Scientist: The target is a serine hydrolase domain-containing protein from leotiomyceta, possibly just one domain of it: MDMLNPDDVDSAEREILQIAAEEGPFDGILGYSQGATLAAQVLIRYANENPFAAVDEMPFRFAVFINGATPGGLFALPDSEKPPQRVPLENIPEAALLFSVMKTTAGTTRLWPGRLSDGRGILTDGEVGMKLWNVDLDGIQIHVPTLHVRCLDDKSDYGEGLEKLCEPTLMSNYYHNNGHDFPRGNNELSTIAQLIRTTAERAL

The starting binder is a nanobody, numbered sequentially along the chain: QVQLQESGGGLVQPGGSLRLSCAASGDNILVVRSGWYRQSPGKQRELVATISISGSTYHVYSVKGRFTISRENAKNAWYLQMNSLKPEDTGVYYCHANISGEPSSWGQGTQVTVSS

Here is the predicted structure of the unmutated complex.
């Protein structure tokens, strides 16, 4: 799955939501690395498509994010924004961040850095936009209980942006020292397991 | 057990300033995210501001430009500088922390009253 390909991202989000509709309800969702970022995107997408859904009506009632990154959001450009102004990447720090957190190894993305009339930086192909969710612009976006497992010393750790989008009073955190890998110690695994249970219990 | 201690509340005239302080007590604790919430009479507790261990901040719209959250990581302490206070800022202010490996923690609250 290419996180910088809008069709791949849309398809993955739809497939997860279809599974939840056909085989759910599920208590929670757990994601690792790009899977954590995608899980966050699914939660935000569902909430935005169903603005009156209660927390207990969400397809997943809690989430565990392991080494996740700031979620992106697909949207159709309004006609009034077509075509958006193409700008150099260095003029849109948000687009550079999108590339760094959504980086794919596979292909040429059709997206370019653009800017909406309100000044917000995006990646776009002229019809579809992709933005990074930002708590200062968008507020808290994830209101189910969450657990965030991260390594602060990992140079590839991009999890702060995801944490900021989640309700702090329903959040638990575990920072580990195993680089990009999942923690291996018995005490660490026991603590993480307890935090998963605590997170699930907040969703009851 | 991590305990949070608030200080700095009080009575102030509209337009005045207060500085709230919170300290987390405990050895070898890692405060991941710190924050302030407030509860006005008859209302639910609401978020006011947060600051992450990296120094990134978030302030709700109603306090942007007037309140500033900051933190001292070495002391496990964080602060809320409240300027241009209005009567609607009156309430009990609670500090809050997300601590690695623990459930989140709350302080006991400190009263802020903005009245002429």
């Amino acid at each position: 799955m290419d996180m910088l390909n809008p069709d791949d991202v849309d398809s993955a989000e739809r497939e997860i939501l279809q599974i939840a509709a056909e085989e759910g309800p599920f208590d929670g969702i757990l994601g690792y690395s790009q899977g954590a970022t995608l899980a966050a995107q699914v939660l935000i997408r569902y909430a935005n498509e169903n603005p009156f859904a209660a927390v207990d009506e969400m397809p997943f009632r809690f989430a565990v994010f392991i080494n996740g990154a700031t979620p992106g959001g697909l949207f159709a450009l309004p006609d009034s924004e077509k075509p958006p102004q193409r700008v150099p990447l260095e003029n849109i720090p948000e687009a550079a961040l999108l590339f760094s957190v959504m980086k794919t190894t596979a292909g040429t993305t059709r997206l370019w850095p653009g800017r909406l009339s309100d000044g917000r930086g995006i990646l776009t192909d002229g019809e579809v936009g992709m933005k990074l969710w930002n708590v200062d612009l968008d507020g808290i976006q994830i209101h189910v209980p969450t657990l965030h497992v991260r390594c602060l010393d990992d140079k590839s750790d991009y999890g702060e942006g995801l944490e900021k989008l989640c309700e702090p009073t329903l959040m638990s955190n575990y920072y580990h020292n195993n680089g990009h890998d999942f923690p291996r110690g018995n005490n660490e695994l026991s603590t993480i397991a307890q935090l998963i249970r605590t997170t699930a219990e907040r969703a009851l | 057990q991590v305990q949070l201690q608030e200080s700095g509340g009080g009575l102030v005239q509209p337009g005045g300033s207060l500085r709230l302080s919170c300290a987390a007590s405990g050895d070898n604790i890692l405060v991941v995210r710190s924050g302030w919430y407030r509860q006005s009479p008859g209302k639910q507790r609401e978020l006011v501001a947060t600051i992450s261990i990296s120094g990134s901040t978030y302030h709700v719209y109603s306090v942007k430009g007037r309140f500033t959250i900051s933190r001292e990581n070495a002391k496990n302490a964080w602060y809320l500088q409240m300027n241009s206070l209005k009567p609607e800022d009156t309430g009990v202010y609670y500090c809050h922390a997300n601590i690695s490996g623990e459930p989140s923690s709350w302080g006991q609250g400190t009263q802020v009253t903005v009245s002429s």

Colleague: The structures and the changes in binding all come from computational predictions rather than measurements.

Scientist: The binder's Ser56, in CDR2, hydrogen-bonds to the target's Glu160. Does Ser56 to Ala reduce affinity?

Colleague: Yes, predicted affinity falls sharply, and the mutant has no reliable placement on the target. Alanine lacks the hydroxyl, so the bond to that carboxylate probably helps anchor the loop.

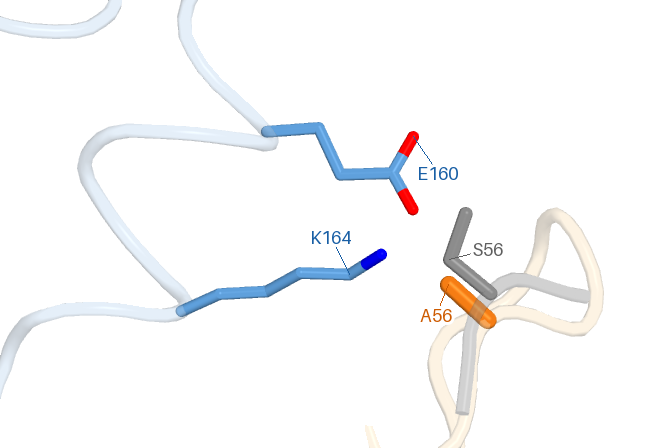
Ser56 to Ala near target Glu160 and Lys164, with the old side chain gray, the new one orange and target residues blue. These views use one predicted model apiece and draw its polar contacts as dashes; the text counts only contacts that most of the models share.

Scientist: Val32 in CDR1 rests against target Asn173 and Tyr175, and Ser54 in CDR2 hydrogen-bonds to target Glu160. Does Val32 to Ile with Ser54 to Thr weaken binding?

Colleague: No, predicted binding looks unaffected, so the parent sequence stays. Both new residues keep those contacts, as might be expected of conservative swaps, though binder Leu30 comes off target Tyr175.

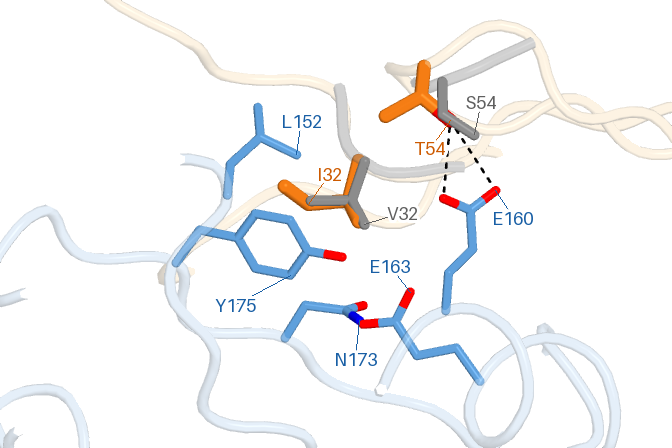
Val32 to Ile and Ser54 to Thr, with target Glu160, Asn173 and Tyr175.

Scientist: Ser100 in CDR3 hydrogen-bonds to the backbone of target Tyr175. Would the Ser100 to Gln mutant outcompete the parent sequence?

Colleague: Plausibly not; they are predicted to be evenly matched, and the swap is set aside. Glutamine keeps the bond and lies against target Tyr174 and Tyr175. The binder gains packing at Leu47 and Ser56 but loses it at Leu30, Arg33 and Ile53, so the changes may cancel.

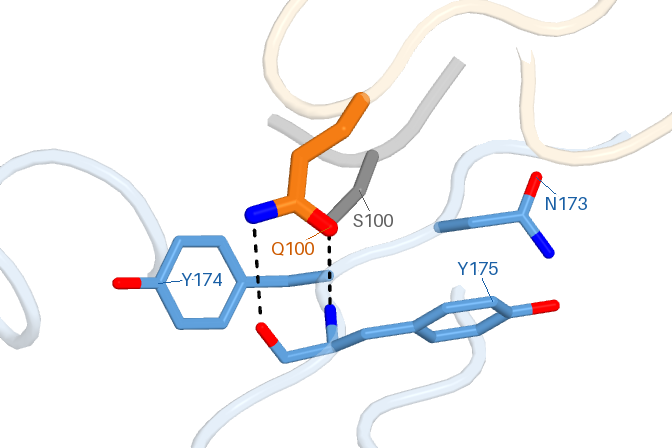
Ser100 to Gln beside target Asn173, Tyr174 and Tyr175.

Scientist: Tyr58 in CDR2 leans on target Val135. Does Tyr58 to Arg, together with Ser100 to Ile at that backbone bond, reduce affinity?

Colleague: Yes, computed affinity drops steeply, leaving no trustworthy bound structure. Arginine brings charge to a hydrophobic contact and isoleucine's side chain cannot hydrogen-bond, so either could be responsible.

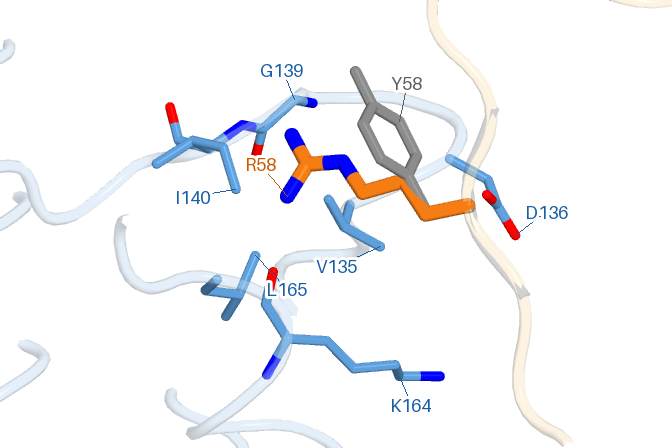
Tyr58 to Arg, overlaid on the parent's pose near target Val135, Asp136 and Ile140.

Scientist: Does Val32 to Thr, where the binder meets target Asn173 and Tyr175, weaken binding?

Colleague: No, modelled binding holds level, and the parent sequence is unchanged. Threonine, shaped much like valine, keeps both contacts and adds a hydrogen bond to Asn173. That bond may only repay the cost of taking a hydroxyl out of water.

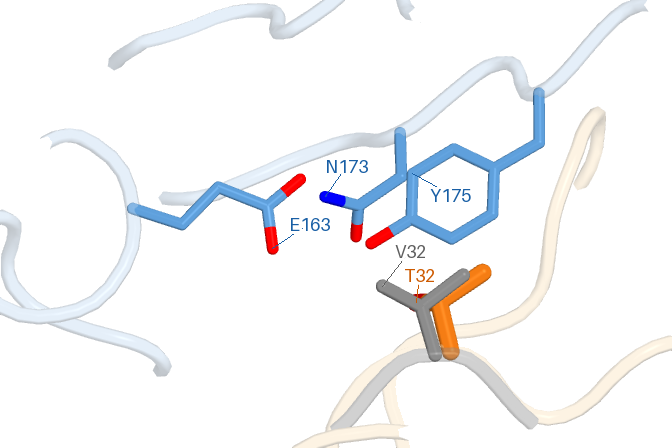
Val32 to Thr beside target Asn173 and Tyr175.

Scientist: Arg33 in CDR1 lies against target Lys164, and binder Ser100 bonds to the target's backbone. Would a mutant with Arg33 to Trp and Ser100 to Pro outcompete the parent sequence?

Colleague: No, it is predicted to lose by a wide margin, and its placement is uncertain. Tryptophan removes a positive charge near target Glu160 and Glu163, while proline removes a hydroxyl and constrains CDR3. Both could hurt.

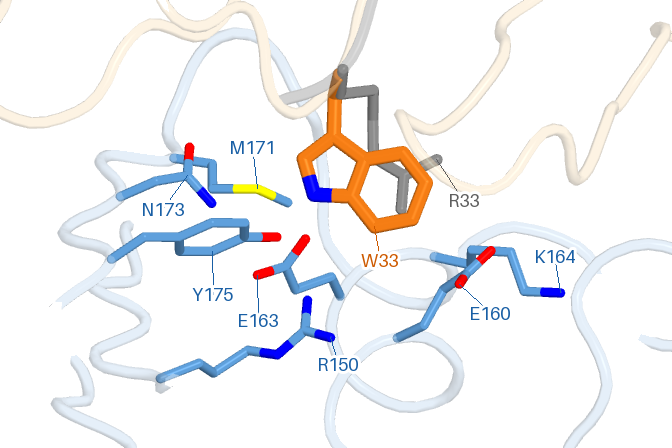
Arg33 to Trp, overlaid on the parent's pose near target Glu160, Glu163 and Lys164.

Scientist: Thr57 in CDR2 grazes target Asp136, and Asn98 in CDR3 hydrogen-bonds to the backbone of target Pro168 and Met171. Do Thr57 to Glu and Asn98 to Leu reduce affinity?

Colleague: Yes, predicted affinity decreases greatly, and no convincing complex emerges. Leucine cannot replace the amide's hydrogen bonds, and glutamate may be repelled by Asp136, but the effects cannot be separated.

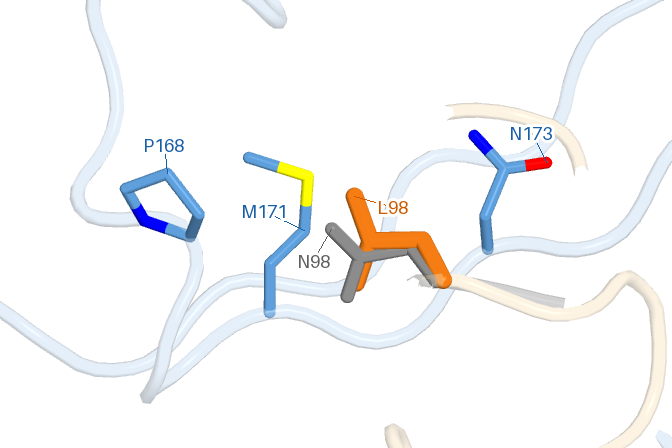
Asn98 to Leu beside target Pro168 and Met171.

Scientist: Binder Ser54 bonds to target Glu160, and binder Tyr58 touches target Val135. Does Ser54 to Asp with Tyr58 to Phe weaken binding?

Colleague: Yes, severely, according to the prediction. Phenylalanine contacts target Val135 and Asp136, but the new aspartate sits close to Glu160, and binder Arg33 leaves target Lys164. Repulsion between the carboxylates is a plausible cause, though losing the tyrosine hydroxyl may also matter.

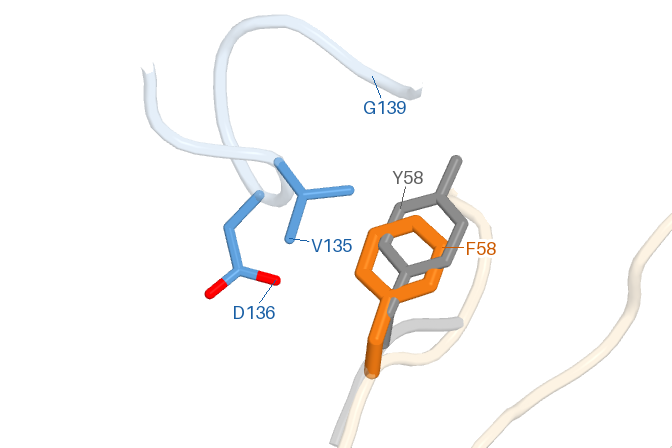
Tyr58 to Phe beside target Val135 and Asp136.

Scientist: Leu30 in CDR1 touches target Tyr175, and Gly101 in CDR3 pairs backbone to backbone with target Asn173. Would Leu30 to Tyr plus Gly101 to Thr outcompete the parent sequence?

Colleague: No, it is expected to fall far behind, with no dependable binding geometry. Branched threonine might crowd the backbone pairing, or the larger tyrosine might fit poorly.

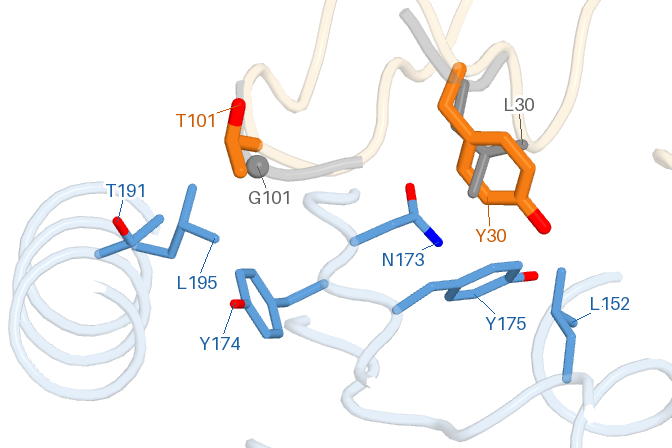
Gly101 to Thr and Leu30 to Tyr, overlaid on the parent's pose near target Asn173, Tyr174 and Tyr175.

Scientist: Ser52 in CDR2 hydrogen-bonds to target Glu160, as binder Ser100 does to the backbone of target Tyr175. Do Ser52 to His and Ser100 to Phe reduce affinity?

Colleague: Yes, modelled affinity is much lower, and the new contacts cannot be read reliably. Each swap replaces a small hydroxyl side chain with a ring, which may cost a bond and crowd its neighbours.

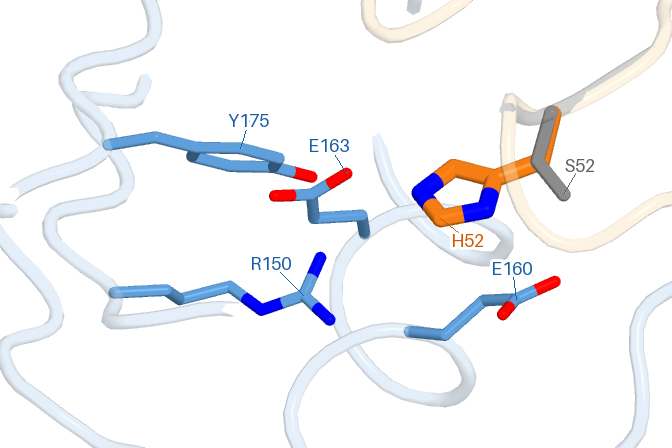
Ser52 to His, overlaid on the parent's pose near target Arg150, Glu160 and Glu163.

Scientist: Binder Arg33 and Tyr58 touch target Lys164 and Val135, respectively. Does Arg33 to Tyr with Tyr58 to Leu weaken binding?

Colleague: Yes, the predicted loss is large, and the binder finds no clear position. The missing charge at 33, the missing ring at 58, or both could explain it.

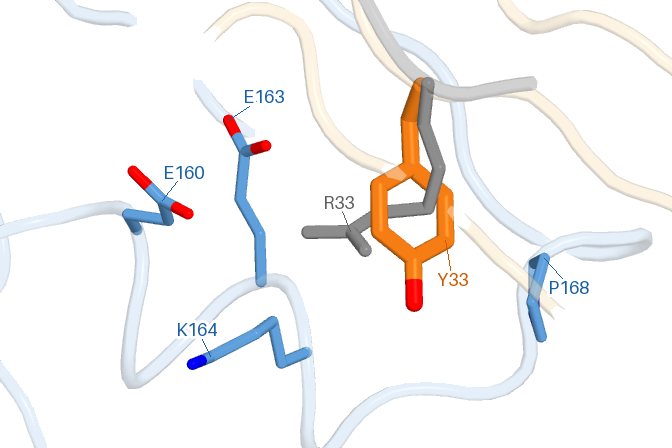
Arg33 to Tyr, overlaid on the parent's pose near target Glu160, Glu163 and Lys164.

Scientist: Suppose Arg33 to Tyr comes instead with Ser52 to Asn, replacing a serine bonded to target Glu160. Would that outcompete the parent sequence?

Colleague: No, it is predicted to lose heavily, again without a credible complex. Suspicion falls on the recurring loss of arginine, but asparagine may also be too long to reproduce the serine's bond.

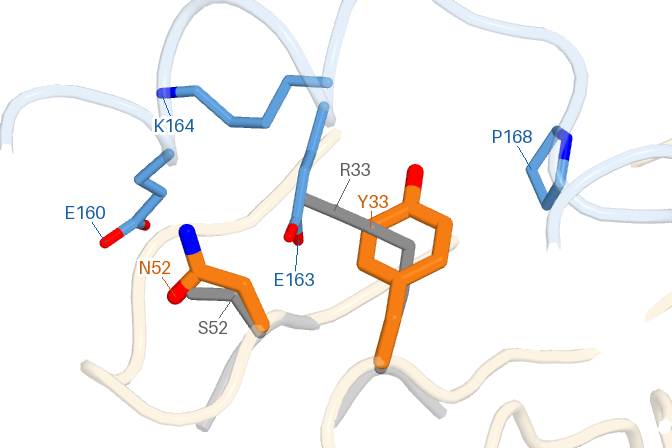
Arg33 to Tyr and Ser52 to Asn, overlaid on the parent's pose near target Glu160 and Glu163.

Scientist: Binder Ser54 bonds to target Glu160, and binder Gly101 to the backbone of target Asn173. Do Ser54 to Asn and Gly101 to Ala reduce affinity?

Colleague: No, predicted affinity increases, and both swaps enter the parent sequence. Alanine keeps the backbone bond and adds contact with target Tyr174. The asparagine only brushes Glu160, and binder Ser56 loses its bond to that glutamate. The added methyl may fill a small gap, although rearrangement of CDR2 could contribute too.

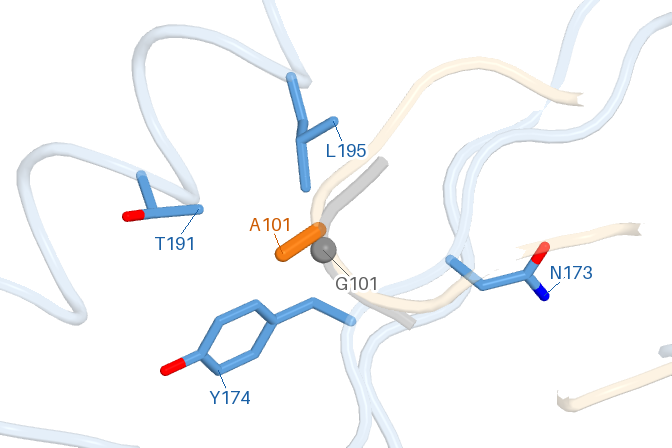
Gly101 to Ala near target Asn173, Tyr174 and Leu195.

Scientist: Binder Leu30 now only skims target Tyr175, and Ser104 in CDR3 hardly reaches target Thr169. Does Leu30 to Arg with Ser104 to Gly weaken binding?

Colleague: No, it strengthens modelled binding, and both swaps carry forward. Arginine lies against Tyr175, while glycine makes glancing contact with target Arg202. A long cationic side chain can suit an aromatic ring, and glycine may relax the loop, but neither swap is tested alone.

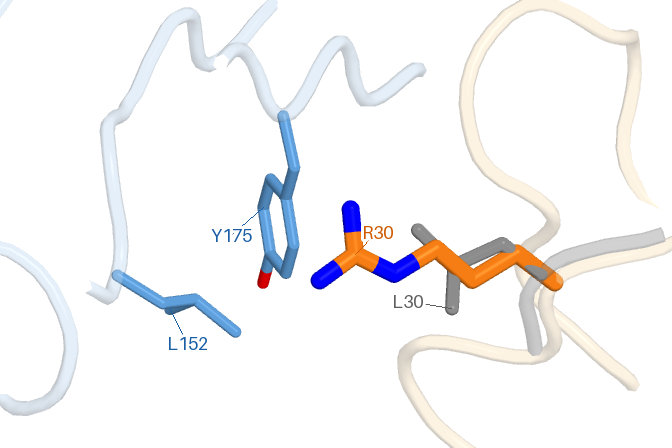
Leu30 to Arg beside target Leu152 and Tyr175.

Scientist: Binder Ser100 still bonds to the backbone of target Tyr175. Would Ser100 to Gln outcompete this parent sequence?

Colleague: Yes, the prediction suggests it would, so it becomes the parent sequence. Glutamine keeps the bond and settles against target Tyr174 and Tyr175, while binder Arg30 loses its packing there. Glutamine makes the same contacts in the starting binder without benefit, so its value seems to depend on the intervening swaps.

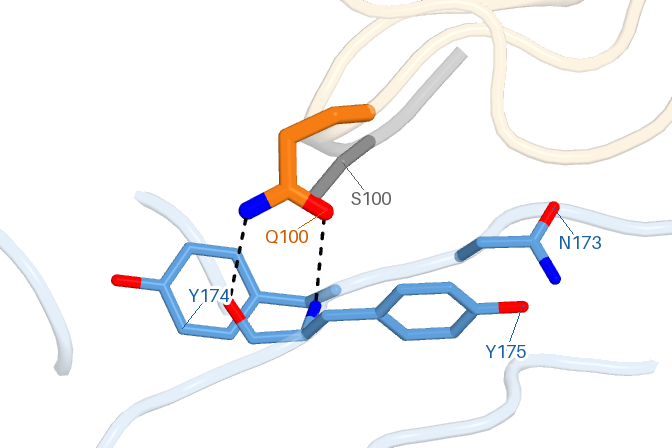
Ser100 to Gln with target Asn173, Tyr174 and Tyr175.

Scientist: Binder Arg33 now forms salt bridges with target Glu160 and Glu163, close to the like-charged target Arg150. Binder Val32 still meets target Asn173 and Tyr175. Do Val32 to Thr and Arg33 to Tyr reduce affinity?

Colleague: Yes, computed affinity decreases, so neither is kept. Threonine again adds a bond to Asn173. Tyrosine trades the salt bridges for contact with target Lys164, Pro168 and Met171, and among other shifts, binder Tyr37 loses its bond to target Glu167. Since Val32 to Thr alone looks neutral in the starting binder, the lost salt bridges are the likelier cause.

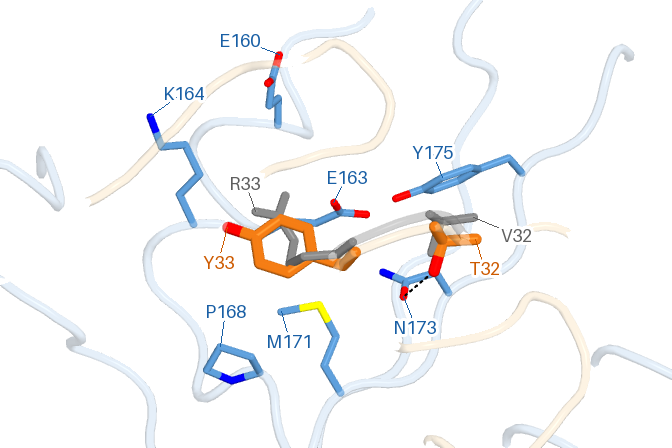
Arg33 to Tyr and Val32 to Thr, with target Glu160, Glu163, Lys164 and Asn173.

Scientist: In CDR3, His96 rests on target Thr169, and Pro103 just reaches target Arg202. Does His96 to Phe with Pro103 to Leu weaken binding?

Colleague: No, predicted binding is about the same, and the parent sequence stands. Phenylalanine touches target Pro168 and Thr169, and leucine meets target Thr198. Binder Asn98 loses its bond to the backbone of target Met171, perhaps offsetting the extra packing.

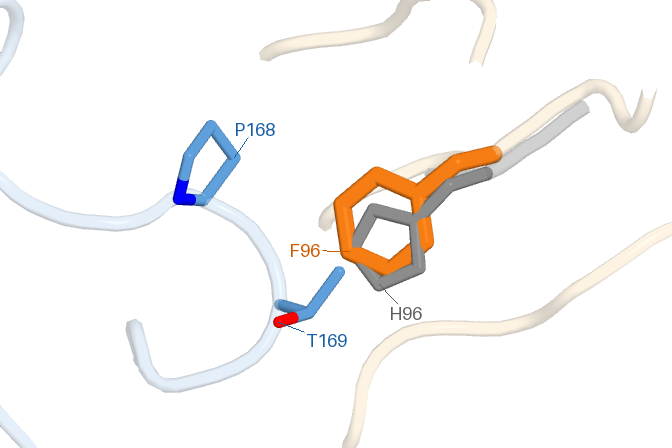
His96 to Phe beside target Pro168 and Thr169.

Scientist: Which design comes out best overall?

Colleague: The one carrying Leu30 to Arg, Ser54 to Asn, Ser100 to Gln, Gly101 to Ala and Ser104 to Gly. It has a confidently modelled interface and is predicted to bind far better than the start: QVQLQESGGGLVQPGGSLRLSCAASGDNIRVVRSGWYRQSPGKQRELVATISINGSTYHVYSVKGRFTISRENAKNAWYLQMNSLKPEDTGVYYCHANIQAEPGSWGQGTQVTVSS

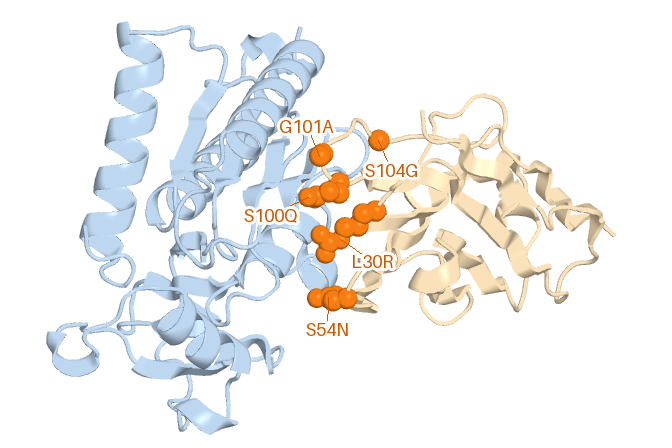
The final complex, with the target pale blue, the binder pale orange and side chains that differ from the start as orange spheres.

Scientist: What does this target want from a binder?

Colleague: Along the target strand from Met171 to Tyr175, the predictions favor backbone hydrogen bonds with close packing around them. The binder supplies amides at Asn98 and Gln100, a small Ala101 that preserves the backbone pairing, and a branched Val32, where threonine or isoleucine also seems tolerated.

At the target helix bearing Glu160, Glu163 and Lys164, they favor a positive Arg33 and small hydroxyls in CDR2. Binder Ser52 bonds to the first glutamate, while Ser56 and the Thr57 backbone bond to the lysine. Nearby, the binder's aromatic Tyr58 covers target Val135 and Asp136. The framework contributes too, with Tyr37 and Trp106 against target Thr169 and Leu47 against target Ile140.

The predictions argue against removing the binder's Ser56 hydroxyl. Less certainly, because those swaps come in pairs, they disfavor aromatics at binder position 33, larger residues at 52, acids at 54 or 57, a non-aromatic 58, threonine at 101, and hydrophobic replacements at 98 or 100.